The target is a BrnT family toxin from an unclassified Acidiphilium.

Target sequence: MIFEWNEAKRERVLTERGIDFLDLAASLFDGRAVITMPSRRGDEERFITIGLIEGRSFALVWVRRDEAIRLITARRARDGEERTYRTVHG

Starting nanobody, numbered sequentially like the target: QVQLVESGGGLVQAGGSLTLSCVASGRTFSILLMGWFRQAPGKEREFVAAIDWITGRTNYADSVKGRFTISRDDAKNTVYLQMNSLKPEETAVYYCAASRIQIGVPLISIYSYWGQGTQVTVSS

Backbone model:
């Protein structure tokens, strides 16, 4: 699996939110239980992947490129997103 | 919109092999998951196999593990189901399906796009 990203954005998200979204992506795509759904934004189809890491829920926003995943941003999951995850995975 | 077209069904002797194909067209970049379901006469449609379009990870119904293999050809937007050691009980219409959602468990309700189906008949 190949990741691409904007490094300035990665540094900003890390500084402002304490989330390294590259490390988060490596964790969420390691085979753990996650949910991925489309994000309805403009003409570009984005995806949101929700998962748990050490008891805390996160949302990773990405887009599909040919054979890569472009990482856009990350945040803590919203209450509704966490509830959806728990309905499926407990 | 996504369109799915199956092919490769037919008549095969018990113990034989058959390969199904499903070609996806349209907005295929929106697809996260593709899979196969089957429906025997008088029975409900059941999960057979799926492949995660991003990670390439596969999932199989217990009844087909070790005999069936799902695979993908990215260049052709095609998913395959290789079926070996076929049993008469596996006579069914086989449907290709696709989803814009991946939840990690085999749940038919997440599949939004369906092919028309291809008949597989396994004779005794």
């Amino acid at each position: 699996m190949i990741f691409e990203w904007n490094e300035a954005k990665r540094e900003r998200v890390l500084t402002e939110r304490g989330i390294d979204f590259l490390d988060l992506a490596a964790s969420l795509f390691d085979g753990r239980a996650v949910i991925t759904m489309p994000s309805r934004r403009g003409d570009e189809e984005r995806f949101i992947t929700i998962g748990l890491i050490e008891g805390r829920s996160f949302a990773l926003v990405w887009v599909r490129r040919d054979e890569a995943i472009r990482l856009i941003t990350a945040r803590r999951a919203r209450d509704g997103e966490e509830r959806t995850y728990r309905t499926v995975h407990g | 919109q996504v369109q799915l077209v199956e092919s490769g069904g037919g008549l095969v002797q018990a113990g034989g092999s058959l390969t199904l194909s499903c070609v996806a067209s349209g907005r295929t970049f929106s697809i996260l998951l593709m899979g196969w379901f089957r429906q025997a006469p008088g029975k409900e449609r059941e999960f057979v196999a799926a492949i995660d379009w991003i990670t390439g990870r596969t999932n199989y119904a217990d009844s087909v593990k070790g005999r069936f293999t799902i695979s993908r050809d990215d260049a052709k937007n095609t998913v395959y189901l290789q079926m070996n050691s076929l049993k008469p009980e596996e006579t069914a219409v086989y449907y290709c399906a696709a989803s814009r959602i991946q939840i990690g468990v085999p749940l038919i309700s997440i599949y939004s796009y369906w092919g028309q189906g291809t008949q597989v008949t396994v004779s005794s």

Every structure and binding outcome here is a prediction from modeled complexes, and none has been measured.

Say whether the nanobody replacements L32K, I54D and Q102T raise binding.

Result: They don't; predicted binding falls sharply, and the start remains the running best. Originally, L32 in CDR1 rests against target T36 and F47, I54 in CDR2 meets target W62, R64 and I69, and Q102 in CDR3 pairs its backbone with that of target T36. The new design has no reliable pose, plausibly because charges are costly to bury on largely nonpolar surfaces.

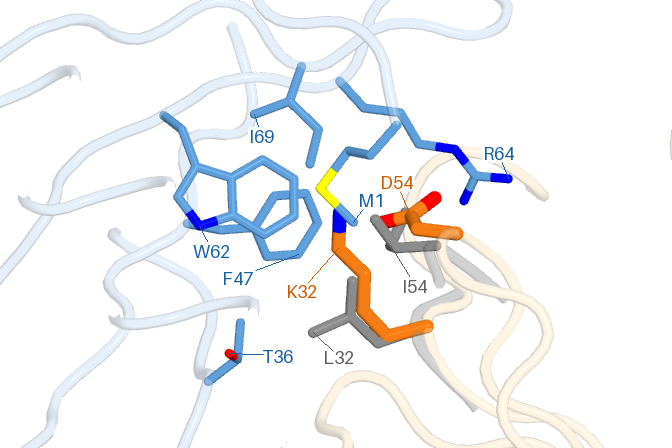
I54D and L32K overlaid on the earlier pose near target T36, F47, W62 and I69, with old side chains gray, new ones orange and target residues blue. In every panel, a dashed line is a polar contact in that particular model; the discussion ignores those that don't recur across predictions.

Should we worry that T28I and T55V might wreck binding?

Result: No, they should enhance it, and both enter the running best. Binder position 28 goes from grazing target R64 to hydrogen-bonding it through the backbone. V55 trades target M1 for target F29, while binder W53 gains target W62 and I69. Swapping threonine's hydroxyl for a methyl may suit the aromatic neighbor, though neither replacement is tested alone.

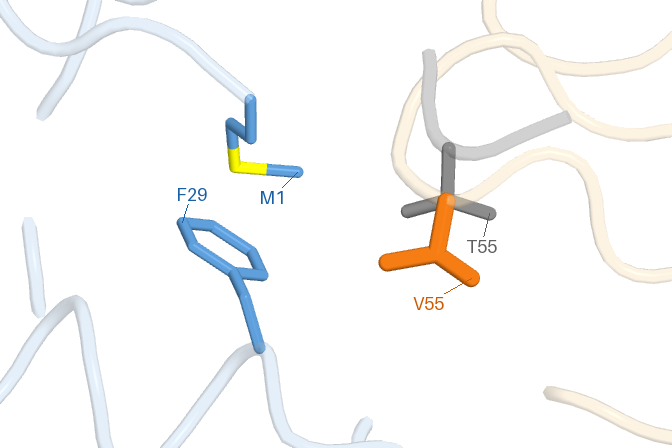
T55V beside target M1 and F29.

Gain, loss or no change from R57N, I103V and G104N?

Result: A predicted gain, and all three are carried forward. In CDR3, glycine 104 had no lasting contact, whereas asparagine touches target A33 and hydrogen-bonds to the V34 backbone. V103 lies against target I35 and V88, giving up a backbone bond to H89. Binder position 57 shifts its hydrogen bond from the backbone of target G31 to that of target F29. The new anchor at 104 is a plausible contributor.

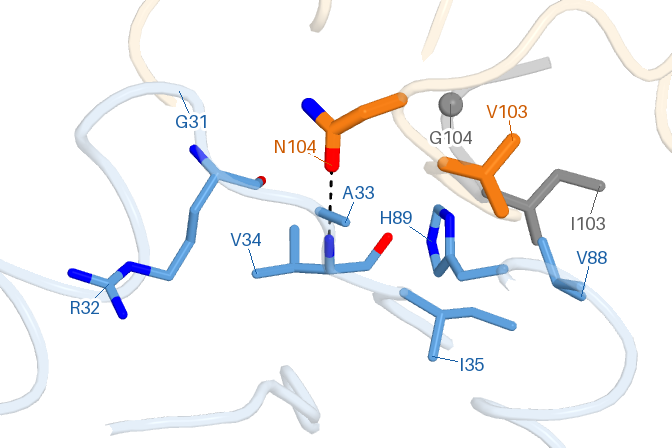
I103V and G104N near target A33, V34, I35, V88 and H89.

Predict the consequence of F29L, N104V and L107R for target engagement.

Result: Probably much weaker engagement. V104 touches target A33 and H89, but its side chain cannot supply asparagine's hydrogen bond to V34. Binder L29 touches target R64 without the earlier backbone bond, and R107 exchanges leucine's nonpolar contact with target V88 for a bond to its backbone. That new bond apparently fails to offset the losses.

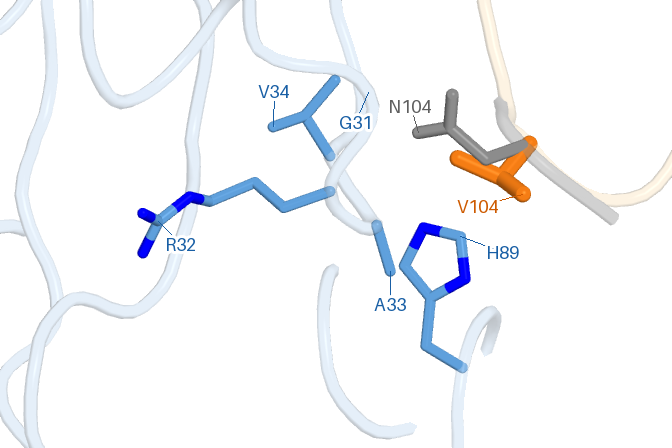
N104V near target A33, V34 and H89.

Do F29Y, W53Y and I101L make this a better binder?

Result: No, a worse one, by prediction. Both binder tyrosines keep their backbone bonds to target R64, and Y29 also leans against it. In CDR3, position 101 moves from target I35 to M37. Losing the I35 contact or shrinking the ring at 53 could matter, but the contacts give no clear explanation.

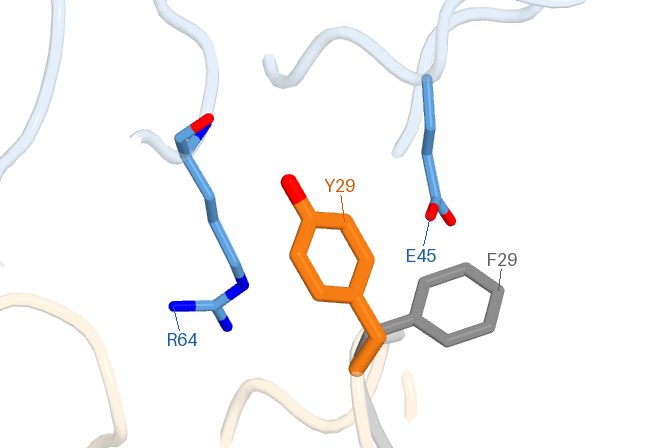
F29Y near target E45 and R64.

Rate F29Y, V55T and N57R as positive, negative or null for affinity.

Result: Negative, most likely. Binder Y29 hydrogen-bonds to target D66 but loses its backbone bond to R64, as does binder W53. The restored R57 bonds to the backbones of target F29 and D30, while T55 keeps only target M1. Binder positions 54 and 55 both leave target F29, suggesting that added polar contacts are a poor substitute for covering that ring.

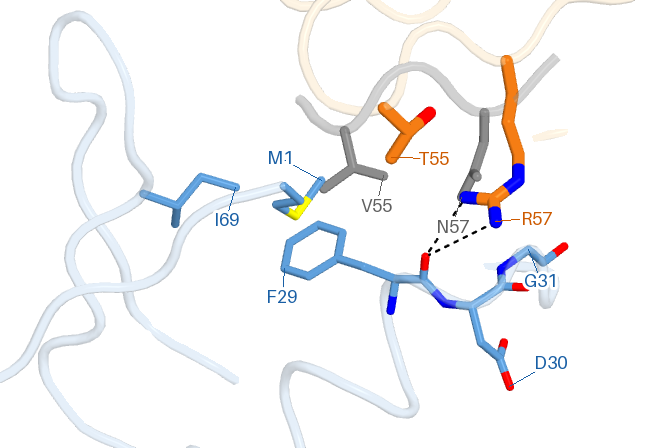
N57R and V55T near target M1, F29, D30 and G31.

Say whether S30P, R100K and L107I raise binding.

Result: They don't; predicted binding is far lower. In the running best, S30 brushes target E45, R100 brushes target T36 and P38, and L107 rests on target V88. With the replacements, the model cannot settle on a placement. Proline may constrain CDR1, and lysine and isoleucine alter reach and shape, but the cause remains unresolved.

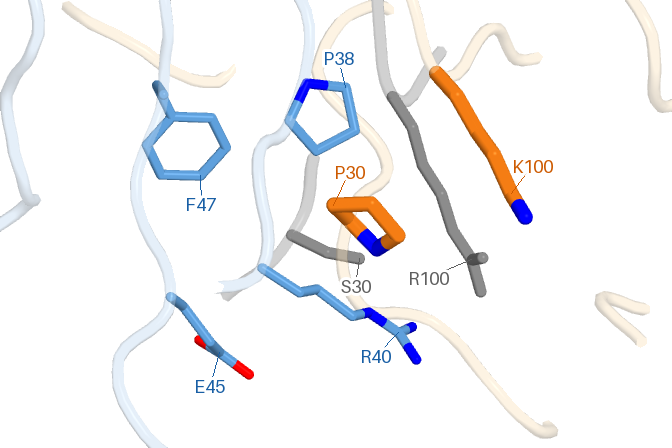
R100K and S30P near target P38, R40, E45 and F47.

Is there reason to fear that S30T, V55I and V105K might hurt binding?

Result: Yes, binding is predicted to worsen. T30 makes fuller contact with target E45, while I55 keeps target F29 but loses M1. K105 leaves target H89 to touch V88 and bond to its backbone. Binder F29 and W53 lose their backbone bonds to target R64, and N57 loses its bond too, so the larger side chains may be nudging the loops out of position.

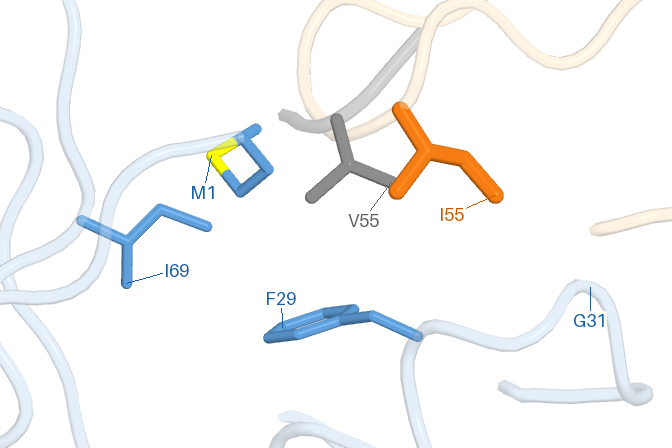
V55I near target M1, F29, G31 and I69.

Gain, loss or no change from S30L, W53M and Q102F?

Result: A predicted loss. L30 only skims target E45, as serine did, and M53 retains the backbone bond to target R64. F102 keeps the backbone pairing with target T36 and reaches V34, but cannot make glutamine's side-chain hydrogen bond to T36. That missing bond may contribute, as may binder L107 slipping off target V88.

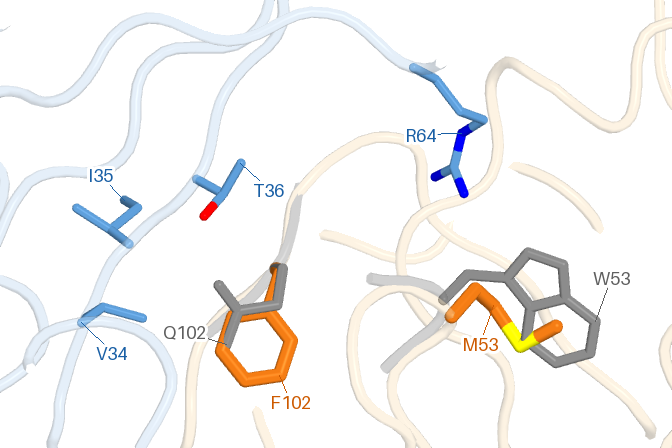
Q102F and W53M near target V34, I35, T36 and R64.

What do V103S, V105T and L107E predict for target engagement?

Result: Probably far weaker engagement. Binder V103, V105 and L107 together cover target I35, V88 and H89. With two hydroxyls and a carboxylate in their place, no dependable complex emerges. The likely reason is that polar groups give up favorable contact with water and gain little from this mostly nonpolar patch.

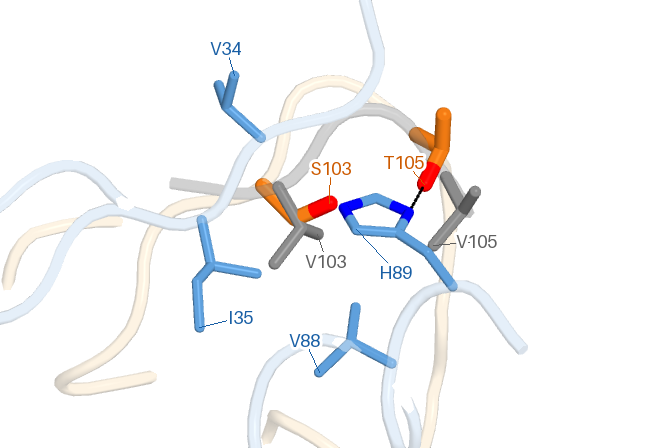
V103S and V105T near target V34, I35, V88 and H89.

Do V55T, R100K and V103I improve this binder?

Result: No, it is predicted to be much worse. Locally little changes: T55 still touches target F29, though not M1, K100 meets target P38, and I103 keeps target I35 and V88. Elsewhere, binder F29 and W53 lose backbone bonds to target R64 while I28 gains one, and N57 loses its bond. These shifts do not readily explain so large a drop.

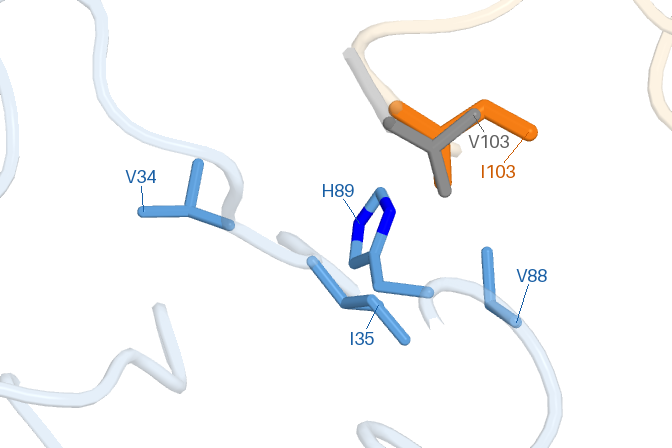
V103I near target V34, I35, V88 and H89.

Are V105I and L107G positive, negative or null for affinity?

Result: Strongly negative, most likely. I105 leaves target H89 and only grazes V88, while glycine has no side chain to replace L107 against V88. Both replacements thin the coverage of the target's C-terminal helix, and glycine may also loosen CDR3.

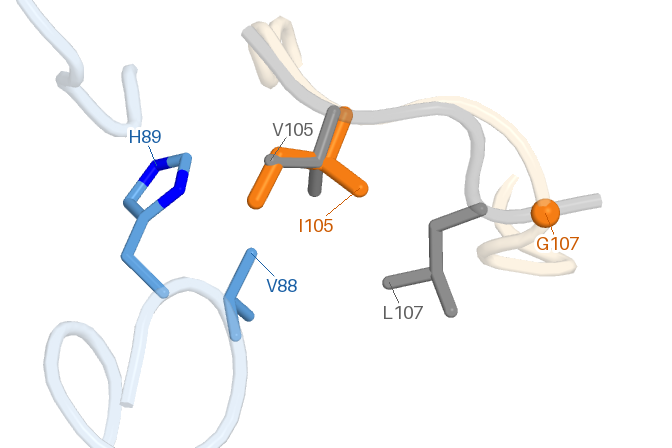
V105I and L107G beside target V88 and H89.

Say whether I54V, V55L and I101L raise binding.

Result: They don't; they lower it greatly in the prediction. Binder positions 54 and 55 both abandon target F29, with V54 gaining target F47 and a backbone bond to R64, and L55 moving to target W62 and I69. L101 again trades target I35 for M37. Binder F29 and I31 lose their backbone bonds to R64. Even swaps among similar nonpolar residues seem able to displace the binder.

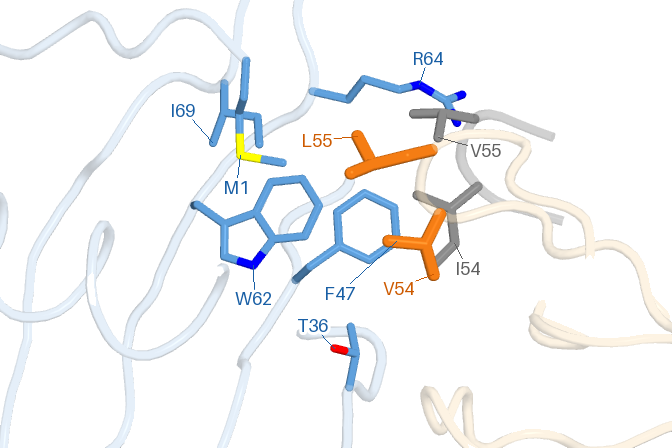
I54V and V55L, with the old binder overlaid on the new pose, near target M1, T36, F47, W62 and I69.

Should W53E, N57Y and Q102Y make us worry about binding?

Result: Yes, it is predicted to worsen greatly. Glutamate might seem a natural partner for target R64, yet E53 hardly reaches it and loses tryptophan's backbone bond. Y57 retains the bond to target F29 and adds contact with G31. Y102 keeps the backbone pairing with target T36 but loses the side-chain bond, as phenylalanine did. The changes at 53 and 102 are plausible liabilities.

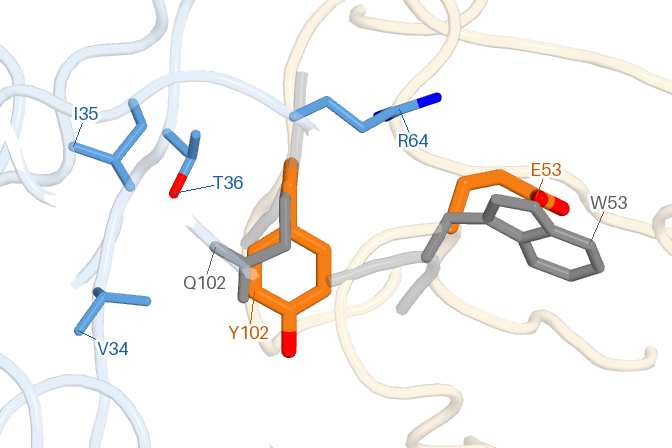
Q102Y and W53E near target V34, I35, T36 and R64.

Gain, loss or no change from I31Q, Q102S and V105L?

Result: A large predicted loss. Binder Q31 only brushes target R64, where isoleucine held a backbone bond. S102 preserves the backbone pairing with target T36 but seems too short for glutamine's other contacts. L105 touches both target V88 and H89, which apparently cannot compensate.

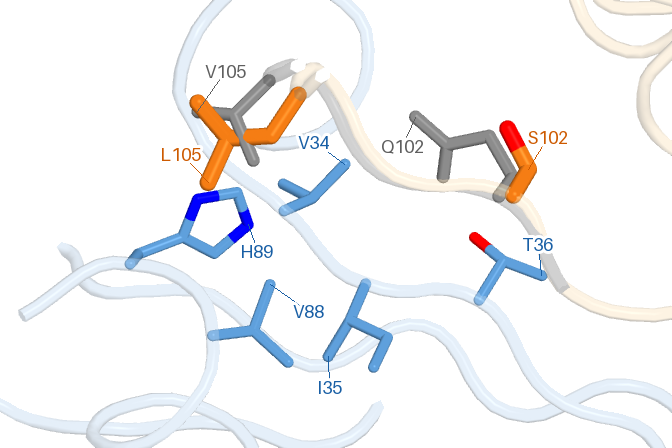
Q102S and V105L near target V34, I35, T36, V88 and H89.

Predict how L32F and R100P affect target engagement.

Result: Probably much weaker engagement. Binder L32 sat against target T36 and F47, with R100 lightly touching target T36 and P38, and now no convincing pose is found. Phenylalanine may be too bulky for leucine's place, while proline removes a charge and restricts the CDR3 backbone. Either could be responsible.

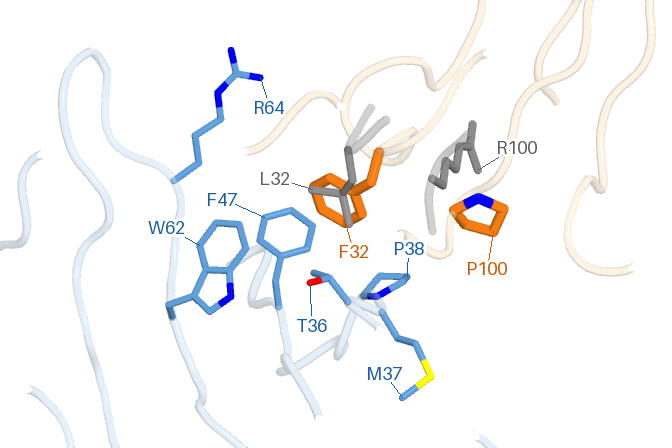
L32F and R100P near target T36, P38, F47 and W62.

Do L32H, N57R and V105N make the nanobody a better binder?

Result: No, a far worse one in the model, which cannot place it reliably. Histidine and asparagine bring polar groups to where L32 met target T36 and F47 and where V105 met target H89. Arginine lengthens the side chain that bonded to the target F29 backbone. Every design altering L32 has now lost its pose, hinting at a need for leucine, although other replacements always came along.

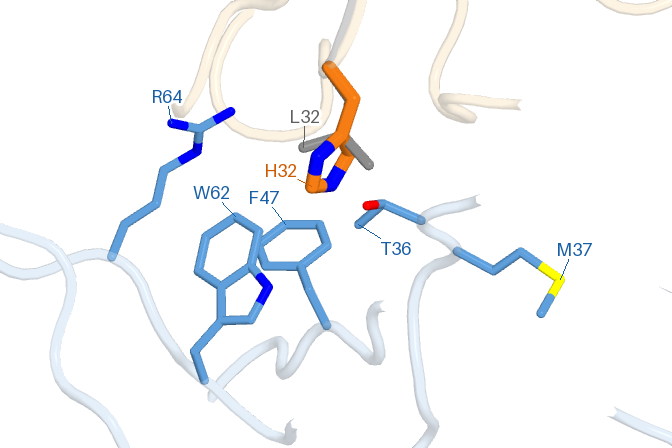
L32H overlaid on the earlier pose near target T36, F47 and W62.

Rate I54E, V55Y and N104Y for affinity: positive, negative or null?

Result: Very negative, most likely. Binder I54 touched target F29, T36 and W62, V55 touched target M1 and F29, and N104 bonded to the target V34 backbone. No trustworthy pose remains. As with aspartate earlier, a charge at 54 probably suits these neighbors poorly, and the tyrosines may crowd sites that held smaller residues.

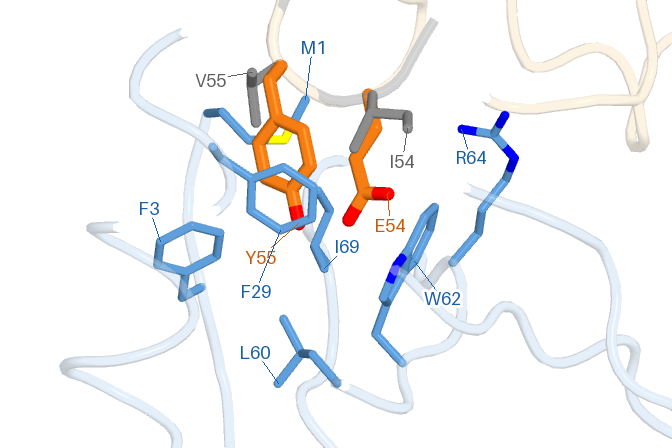
I54E and V55Y overlaid on the earlier pose near target M1, F29, W62 and I69.

Say whether F29S, I54L and S109E raise binding.

Result: They do, by prediction, and all three join the running best. Binder S29 keeps the bond to target R64, which runs through the backbone and needs no ring. L54 holds target F29 and W62 while releasing T36. E109, like the serine before it, makes no lasting contact. Elsewhere, binder R27 gains a salt bridge to target E45, and W53 exchanges its backbone bond for close contact with target W62 and R64. This rearrangement may explain the gain, but no single replacement can be credited.

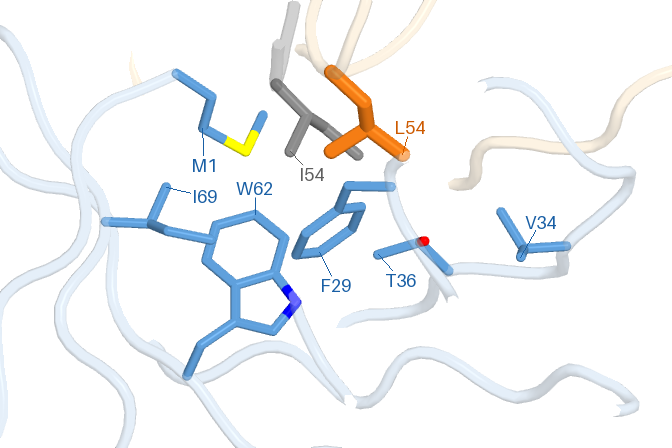
I54L near target F29, T36, W62 and I69.

That design is the overall best, with a confidently modeled interface and far better predicted binding than the start. It carries T28I, F29S, I54L, T55V, R57N, I103V, G104N and S109E.

Its sequence: QVQLVESGGGLVQAGGSLTLSCVASGRISSILLMGWFRQAPGKEREFVAAIDWLVGNTNYADSVKGRFTISRDDAKNTVYLQMNSLKPEETAVYYCAASRIQVNVPLIEIYSYWGQGTQVTVSS

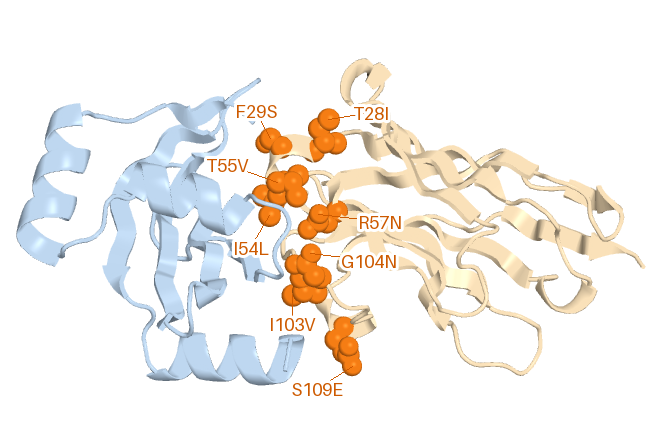
The final complex, with the target pale blue, the binder pale orange and side chains that differ from the start as orange spheres.

So what does this target want? The predictions favor nonpolar coverage of its strands and neighboring helices. Binder L32 meets target T36 and F47, while W53, L54 and V55 together cover target F29, W62 and I69. In CDR3, I101, V103, V105 and L107 supply aliphatic side chains for target M37, I35, V88 and H89.

Around these patches, the predictions favor well-placed polar contacts: glutamine at 102 for target T36, asparagine at 104 for the target V34 backbone, and asparagine at 57 for the backbone around target F29 and G31. Arginines at 27 and 100 pair with target E45. Binder positions 29 and 31 hold target R64 through their backbones, and a small serine suffices at 29.

They disfavor charges at binder positions 32 and 54, rings at 32, polar residues or glycine in the nonpolar stretch of CDR3, and replacing R100 or Q102. Extra bulk and seemingly conservative swaps also call for caution. Because the replacements always came in groups, each of these preferences is an inference from combined changes.